Mutating a nanobody against a copper chaperone

The target is a copper chaperone from Actinomycetes.

Target sequence: MTANAQTSQPGAVTTVYDVKGMTCGHCESAVNSEISEIAGVSSVQAVAATGKVTVVSAAPLDEEAVRAAIDEAGYELAGTTA

Starting nanobody, numbered sequentially along the chain: QVQLVETGGGLVQAGGSLRLSCVASGGDGIITYHGWFRQAPGKERDFVAGINWIRGRIYYQDSVKGRFTISRDNAKNTVYLQMNSLKPEDTAVYYCKARVADIEDPDYFERVWGRGTLVTVSS

A model of the two together, with the target as the first chain:
């Protein structure tokens, strides 16, 4: 089987962010959309029930870019736990 | 619908400066956020700077911090990006973005992008 370089890249990073203020279903979609605009992001899953946002990216993201994206979505980055 | 138009791009020598403008017009939504993004040839569009209109917070990507300044002029409905100490790696098409909240339902929003303005920094 030939390797699929896009799905097996070494060094992919998973980071979990704590986000305050996500209290509705629309929150997840807004956060996912804004974080996906950051270069290098391959997946985003925001979970309002836990306040956790899981991001897979090619390299560690610029925290200011993440904070700006979450603020633009209407919420606040509280920290990082991954 | 809100429309965004960028101006101020051009060719500049490394170490030089440019000021980009983003004028918002039309529409009946509330602009809550403006951002600047850039796309270099062969790369993804990347965050540069942002300003939250409601909270007044300003954000910069680390690579531009100290060189670029985002500001606004509410009377002209305009957001600026002052770019100083430009480097060849700053060469890109720069896009203005706005988050526009619906007046009737603030949880509903749309993202609006400008058409972009090319900045070329030669060495």
């Amino acid at each position: 089987m030939t390797a699929n370089a896009q799905t097996s890249q070494p060094g992919a990073v998973t980071t979990v962010y704590d986000v305050k203020g996500m209290t509705c279903g629309h929150c997840e979609s807004a956060v996912n959309s804004e974080i996906s605009e950051i270069a290098g992001v391959s997946s985003v899953q925001a979970v309002a029930a836990t306040g956790k946002v899981t991001v897979v990216s090619a390299a560690p993201l610029d925290e200011e870019a993440v904070r700006a994206a979450i603020d633009e979505a209407g919420y606040e980055l509280a920290g990082t736990t991954a | 619908q809100v429309q965004l138009v960028e101006t101020g791009g051009g060719l500049v020598q490394a170490g030089g400066s440019l000021r980009l403008s983003c004028v918002a017009s039309g529409g009946d939504g509330i602009i809550t956020y403006h951002g600047w993004f850039r796309q270099a040839p062969g790369k993804e569009r990347d965050f540069v700077a942002g300003i939250n209109w409601i909270r007044g917070r300003i954000y910069y990507q680390d690579s531009v911090k100290g060189r670029f300044t985002i500001s606004r002029d509410n009377a002209k409905n305009t957001v600026y990006l002052q770019m100083n100490s430009l480097k060849p790696e700053d060469t890109a098409v720069y896009y203005c973005k706005a988050r526009v909240a619906d007046i009737e339902d603030p949880d509903y929003f749309e993202r609006v992008w400008g058409r972009g303005t090319l900045v070329t920094v030669s060495s």

All structures and mutation effects here come from computational predictions of the interface, not from measurements.

1. Q: What happens on mutating the nanobody's tyrosine 59 to threonine in the CDR2 loop and arginine 111 to glycine in CDR3?

A: The mutant underperforms the starting design in silico. An aromatic ring and a positive charge are removed, but neither design is placed reliably on the target, so contacts cannot explain the result.

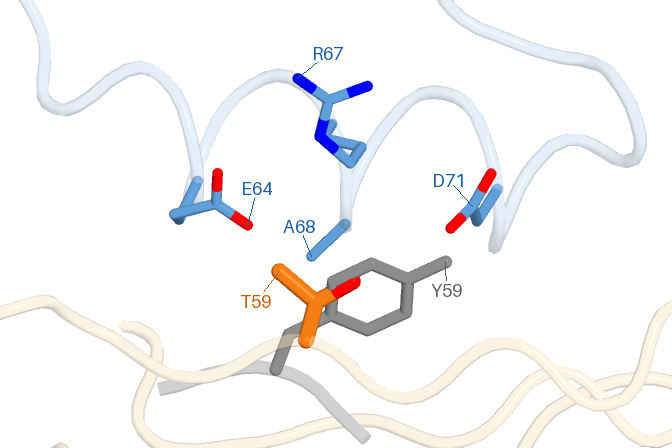
Tyrosine 59 to threonine, with the old side chain gray, the new one orange and target Glu64, Arg67, Ala68 and Asp71 blue. In every panel, a dashed line is a polar contact in that particular model; the discussion ignores those that don't recur across predictions.

2. Q: What about tyrosine 33 to aspartate in CDR1, tyrosine 59 to isoleucine, and arginine 99 to leucine in CDR3?

A: The combination is predicted to be damaging. It removes two rings and makes the nanobody more negative, and its position on the target remains uncertain.

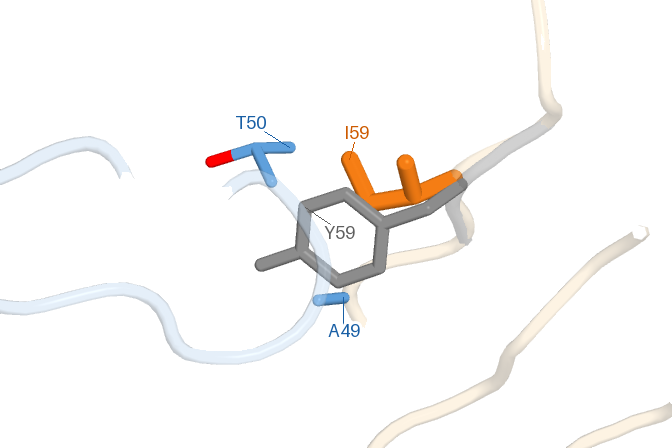
Tyrosine 59 to isoleucine near target Ala49 and Thr50, with the old binder laid onto the new pose.

3. Q: How does tyrosine 33 to leucine fare alone?

A: The modelled interface deteriorates. There are no dependable contacts to compare, but a branched aliphatic side chain appears to be a poor substitute for this ring.

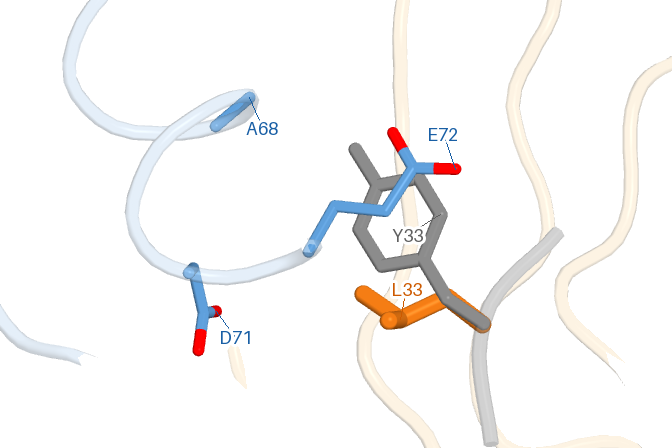
Tyrosine 33 to leucine near target Ala68, Asp71 and Glu72.

4. Q: What follows from asparagine 52 to glycine in CDR2 with arginine 99 to phenylalanine?

A: This pair underperforms in silico. Both mutations remove side chains capable of hydrogen bonding, though without a credible complex the cause stays unknown.

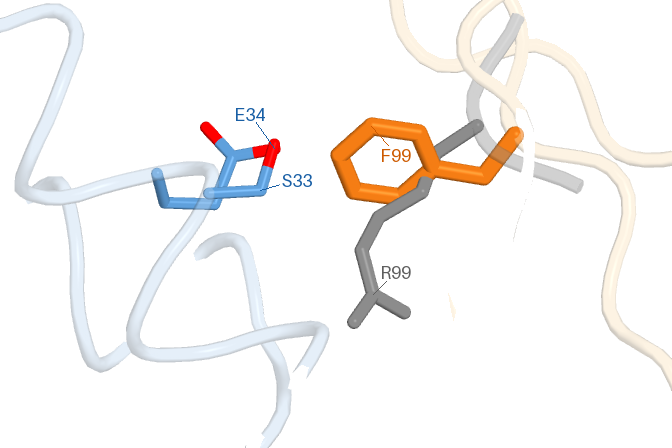
Arginine 99 to phenylalanine near target Ser33 and Glu34, with the old binder laid onto the new pose.

5. Q: What if tyrosine 33 to arginine accompanies two CDR3 mutations, tyrosine 108 to aspartate and phenylalanine 109 to tyrosine?

A: The set is predicted to be damaging. No trustworthy arrangement emerges to explain why, and the starting sequence remains the best design so far.

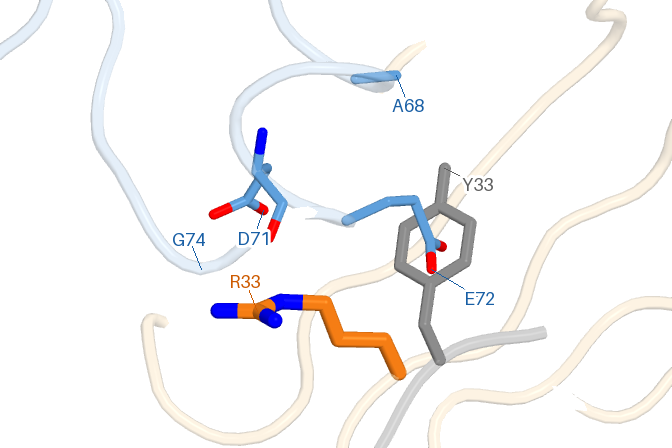
Tyrosine 33 to arginine near target Ala68, Asp71, Glu72 and Gly74.

6. Q: What does tyrosine 33 to phenylalanine do?

A: The modelled interface improves, and the mutation is kept. The nanobody now takes a defined position, with its Phe33 against Ala68, Asp71 and Glu72 on a target helix. Only a hydroxyl is removed, and leucine did poorly here, so this patch probably prefers a flat, nonpolar ring.

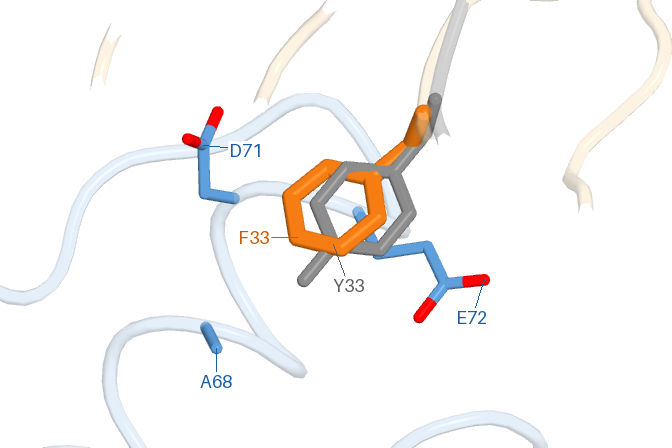
Tyrosine 33 to phenylalanine near target Ala68, Asp71 and Glu72.

7. Q: How do arginine 99 to lysine and phenylalanine 109 to tyrosine fare together?

A: They underperform the best design so far in silico and are dropped. Beforehand, binder Arg99 hydrogen bonds to the backbone of target Glu72 and lies against Glu72 and Ala73, while binder Phe109 has no consistent partner. The mutant's placement is uncertain, perhaps because lysine lacks arginine's broad guanidinium group.

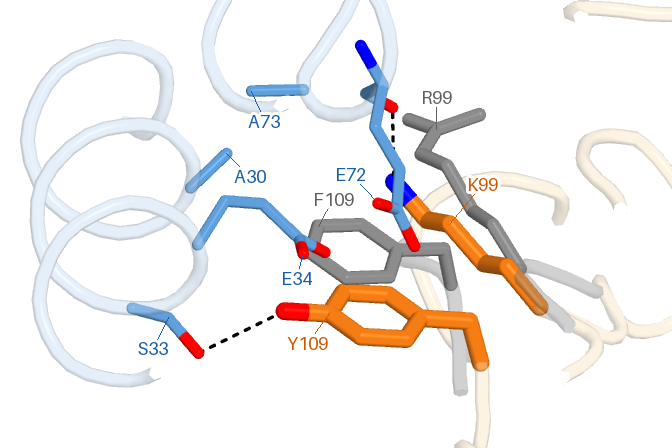
Arginine 99 to lysine and phenylalanine 109 to tyrosine near target Ala30, Glu34, Glu72 and Ala73.

8. Q: What comes of arginine 55 to serine in CDR2 with glutamate 104 to aspartate in CDR3?

A: The pair is predicted to be advantageous and is carried forward. Binder Arg55 had a salt bridge to target Asp71, whereas Ser55 makes no lasting contact, nor does either residue at 104. The contacts do not explain the gain, but that salt bridge appears dispensable.

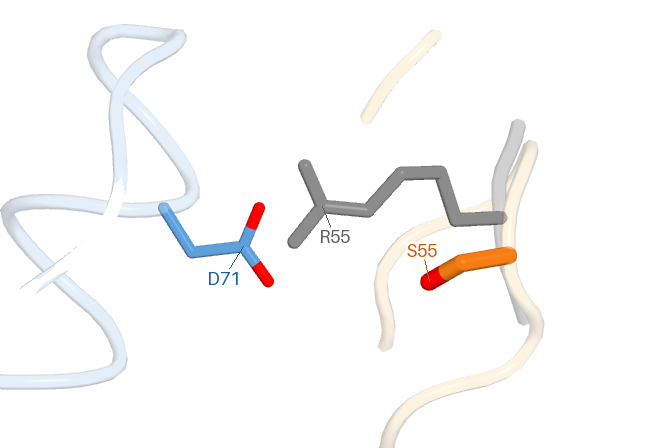
Arginine 55 to serine near target Asp71.

9. Q: What about histidine 34 to asparagine in CDR1 with isoleucine 103 to tyrosine in CDR3?

A: The modelled interface is essentially unchanged, and the pair is not adopted. Neither position steadily touches the target before or after, which fits a neutral result.

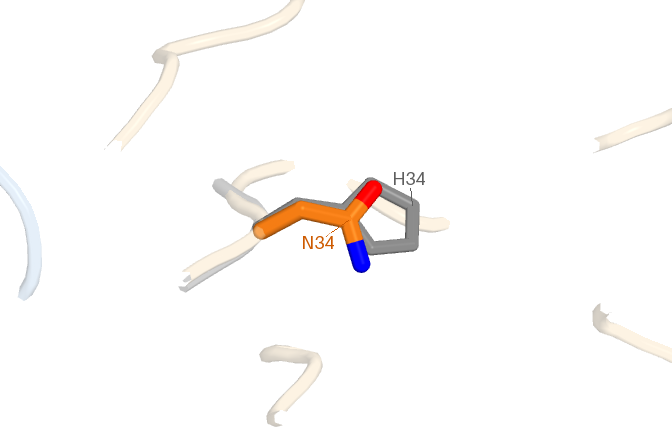
Histidine 34 to asparagine, with no target residue close enough to draw.

10. Q: What does arginine 99 to isoleucine do?

A: It is predicted to be severely damaging. In the best design so far, Arg99 hydrogen bonds to the backbone of target Glu72 and Ala73. Isoleucine's side chain cannot donate such bonds, which may be why the mutant finds no reliable position.

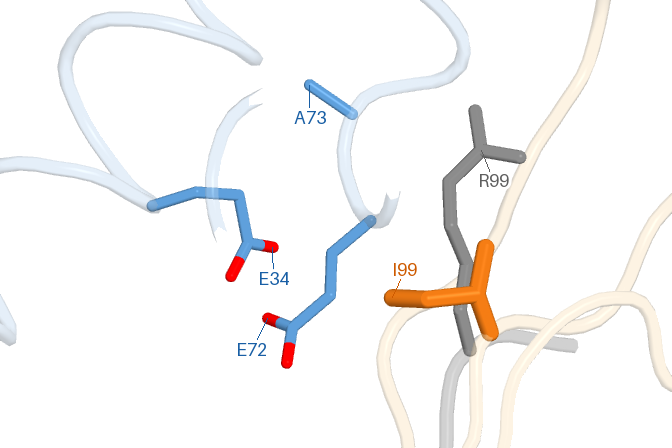
Arginine 99 to isoleucine near target Glu34, Glu72 and Ala73.

11. Q: Within CDR3, what is the effect of lysine 97 to arginine, phenylalanine 109 to tyrosine and arginine 111 to asparagine?

A: The modelled interface deteriorates sharply. Binder Lys97 had salt bridges to target Glu34 and Glu72, binder Arg111 had them to target Glu34 and Glu37, and binder Phe109 rested on target Ala30. No dependable complex remains. Losing a positive charge beside these acids is a plausible cause, though it is not isolated.

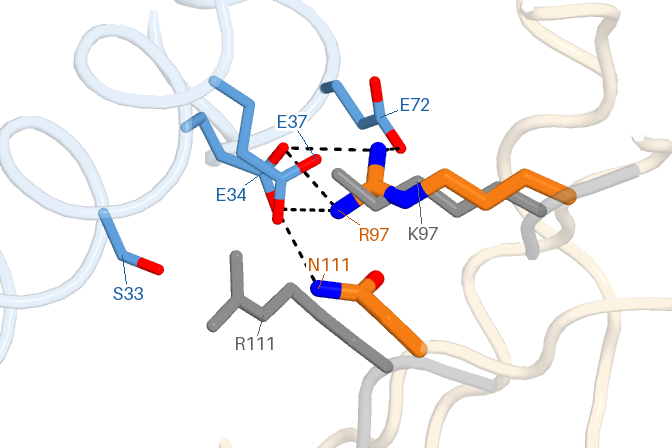
Lysine 97 to arginine and arginine 111 to asparagine near target Glu34, Glu37 and Glu72.

12. Q: How do isoleucine 103 to tyrosine, proline 106 to leucine and phenylalanine 109 to tyrosine fare in CDR3?

A: The mutant outperforms the best design so far in silico, and all three are kept. Where Phe109 met only target Ala30, Tyr109 also lies against target Glu34 and Ala73 and hydrogen bonds to Glu34. Binder positions 103 and 106 still make no stable contact, so the new hydroxyl is a likely contributor, although replacing proline could also reshape the loop.

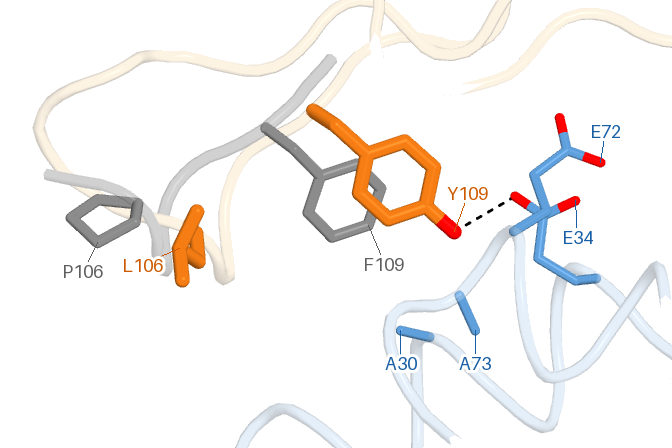
Phenylalanine 109 to tyrosine and proline 106 to leucine, with target Ala30, Glu34, Glu72 and Ala73.

13. Q: What follows from tyrosine 59 to arginine with tyrosine 109 to methionine?

A: The pair is predicted to be highly damaging. Binder Tyr59 had lain along target Arg67, Ala68 and Asp71, hydrogen bonding to Asp71, much as binder Tyr109 does with target Glu34. With flexible chains replacing both rings, the placement becomes uncertain, possibly through lost packing and hydrogen bonds.

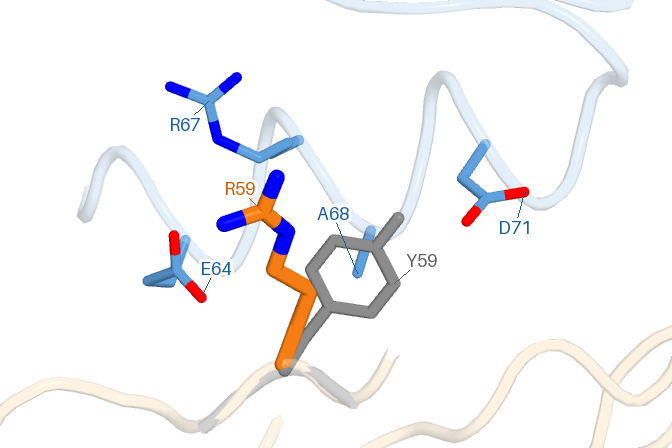
Tyrosine 59 to arginine near target Arg67, Ala68 and Asp71, with the mutant laid onto the earlier pose.

14. Q: What happens with arginine 99 to threonine?

A: The mutant underperforms by a wide margin in silico. Arg99's bond to the backbone of target Glu72 gives way to an ill-defined complex. Threonine can hydrogen bond but is short, suggesting that reach or charge matters beyond polarity.

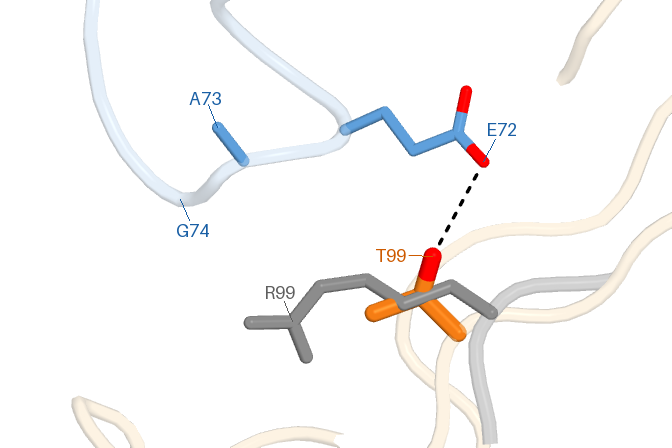
Arginine 99 to threonine near target Glu72, Ala73 and Gly74.

15. Q: What about phenylalanine 33 to valine, lysine 97 to tyrosine and tyrosine 109 to leucine?

A: The modelled interface deteriorates greatly. The nanobody loses the Phe33 ring, the Tyr109 hydrogen bond and the charge of Lys97, which by now pairs with target Glu34, Glu37 and Glu72. Any of these losses could explain why it no longer settles convincingly on the target.

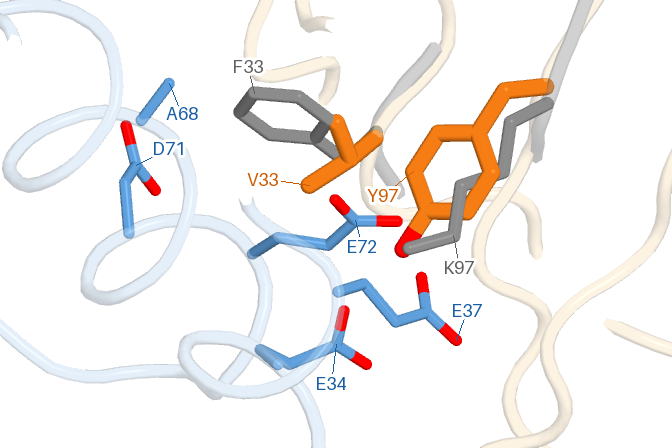
Lysine 97 to tyrosine and phenylalanine 33 to valine near target Glu34, Glu37, Ala68 and Glu72, with the mutant laid onto the earlier pose.

16. Q: What comes of arginine 99 to lysine, aspartate 107 to leucine and arginine 111 to glutamine, all in CDR3?

A: They are predicted to be very damaging, leaving no reliable placement. Binder Asp107 only grazed target Cys24, His26 and Tyr75. Binder Arg99 bonded to the target backbone at Glu72, and binder Arg111 did so at Ser33 while pairing with target Glu34 and Glu37. The arginines therefore seem the costlier losses.

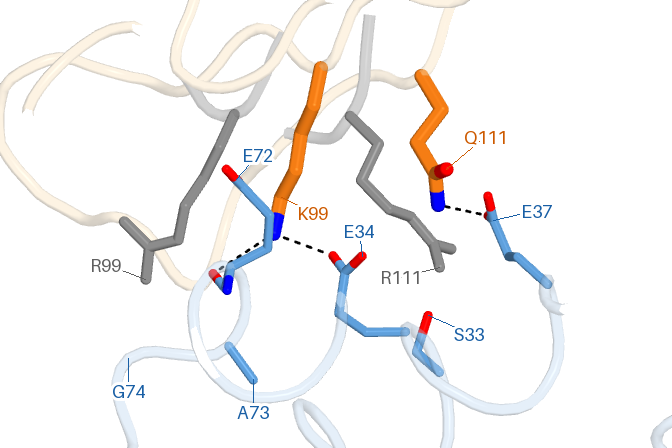
Arginine 99 to lysine and arginine 111 to glutamine near target Ser33, Glu34, Glu37 and Glu72.

17. Q: What if histidine 34 to asparagine joins two CDR2 mutations, tryptophan 53 to leucine and arginine 57 to aspartate?

A: The modelled interface improves, and all three are retained. Binder positions 34 and 53 lack persistent contacts in either design. Binder Arg57 sat near the positive target Arg67, while Asp57 sits near the negative target Asp71. One like-charge pairing replaces another, so the contacts leave the gain unexplained.

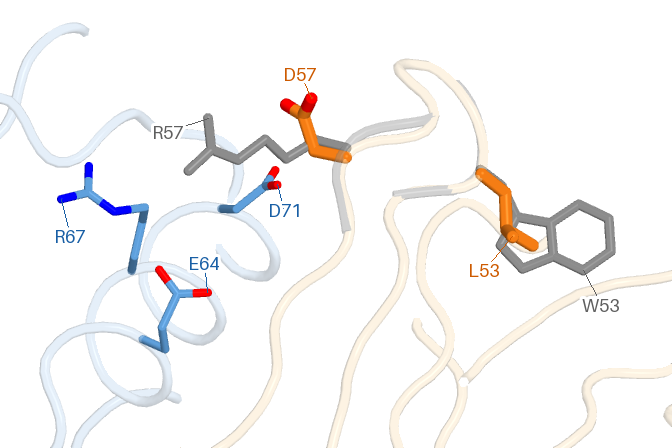
Arginine 57 to aspartate and tryptophan 53 to leucine, with target Glu64, Arg67 and Asp71.

18. Q: How do lysine 97 to arginine and arginine 99 to lysine fare together?

A: The mutant underperforms heavily in silico. Arg97 keeps salt bridges to target Glu34 and Glu72 but loses Glu37, while Lys99 retains the backbone bond to target Glu72. Elsewhere, binder Phe33 loses target Ala68, and binder Asp107 and Arg111 gain contacts with target His26 and Ser33, respectively. Net charge is unchanged, so side-chain shape probably matters too.

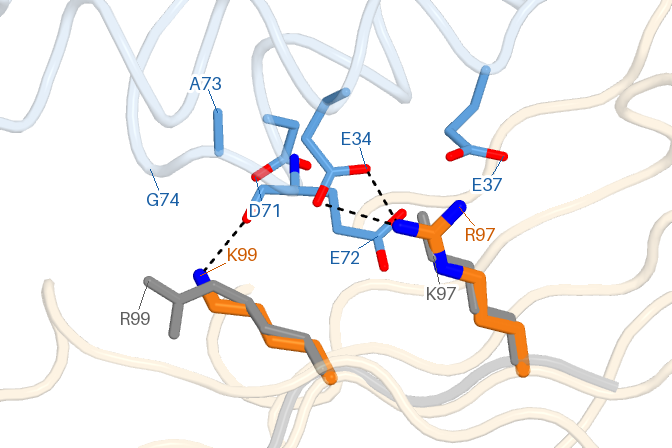
Lysine 97 to arginine and arginine 99 to lysine near target Glu34, Glu37, Glu72 and Ala73.

19. Q: What does tyrosine 59 to isoleucine do alone?

A: It is predicted to be strongly damaging. Tyr59's packing along target Arg67, Ala68 and Asp71 gives way to an uncertain complex. Isoleucine offers neither a flat ring nor a hydroxyl for Asp71, suggesting that hydrophobic bulk is not enough.

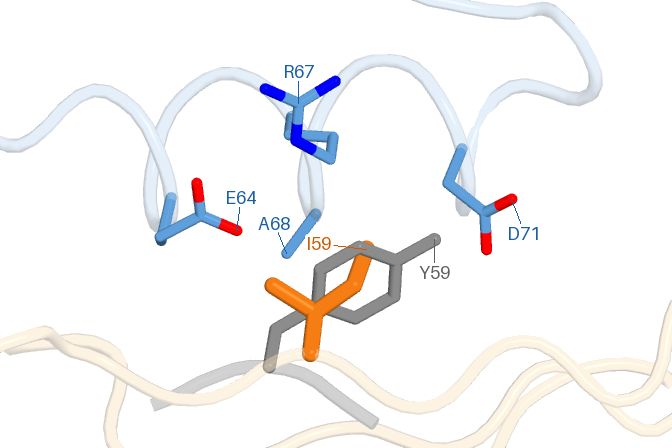
Tyrosine 59 to isoleucine near target Glu64, Arg67, Ala68 and Asp71.

The best design overall is mutant 17, which far outperforms the start in silico, with moderate confidence in its predicted interface. It combines the mutations of mutants 6, 8, 12 and 17, giving Phe33, Asn34, Leu53, Ser55, Asp57, Tyr103, Asp104, Leu106 and Tyr109.

Final sequence: QVQLVETGGGLVQAGGSLRLSCVASGGDGIITFNGWFRQAPGKERDFVAGINLISGDIYYQDSVKGRFTISRDNAKNTVYLQMNSLKPEDTAVYYCKARVADYDDLDYYERVWGRGTLVTVSS

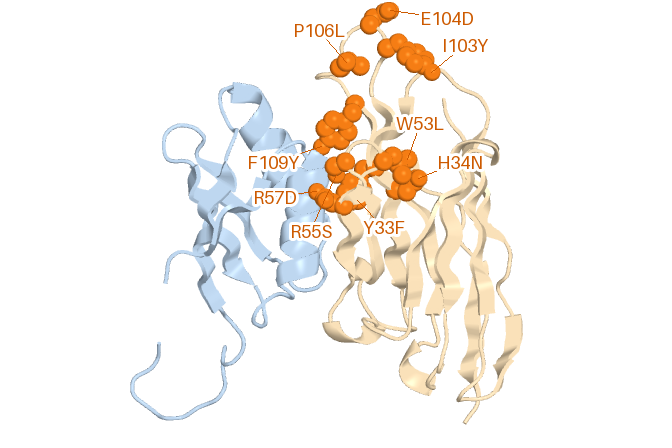
The final complex, with the target pale blue, the binder pale orange and side chains that differ from the start as orange spheres.

Against this acidic, largely helical surface, the predictions favor specific positive side chains in CDR3: lysine at 97 for target Glu34, Glu37 and Glu72, arginine at 99 for the target's Glu72 backbone, and arginine at 111 for target Glu34 and Glu37.

They also favor rings against the helices: phenylalanine at 33 over target Ala68, Asp71 and Glu72, and tyrosines at 59 and 109 that hydrogen bond to target Asp71 and Glu34, respectively. Single mutations support the choices at 33, 59 and 99, while the others rest on contacts and combined mutations. Binder Asn52 adds a hydrogen bond to target Asp71, and the nanobody framework contributes Phe47 against target Ala65 and Ala68, with Glu44 and Asp46 against target Ala39.

The predictions disfavor replacing these rings with aliphatic or charged side chains, neutralizing the positive residues, or swapping the lysine and arginine at 97 and 99.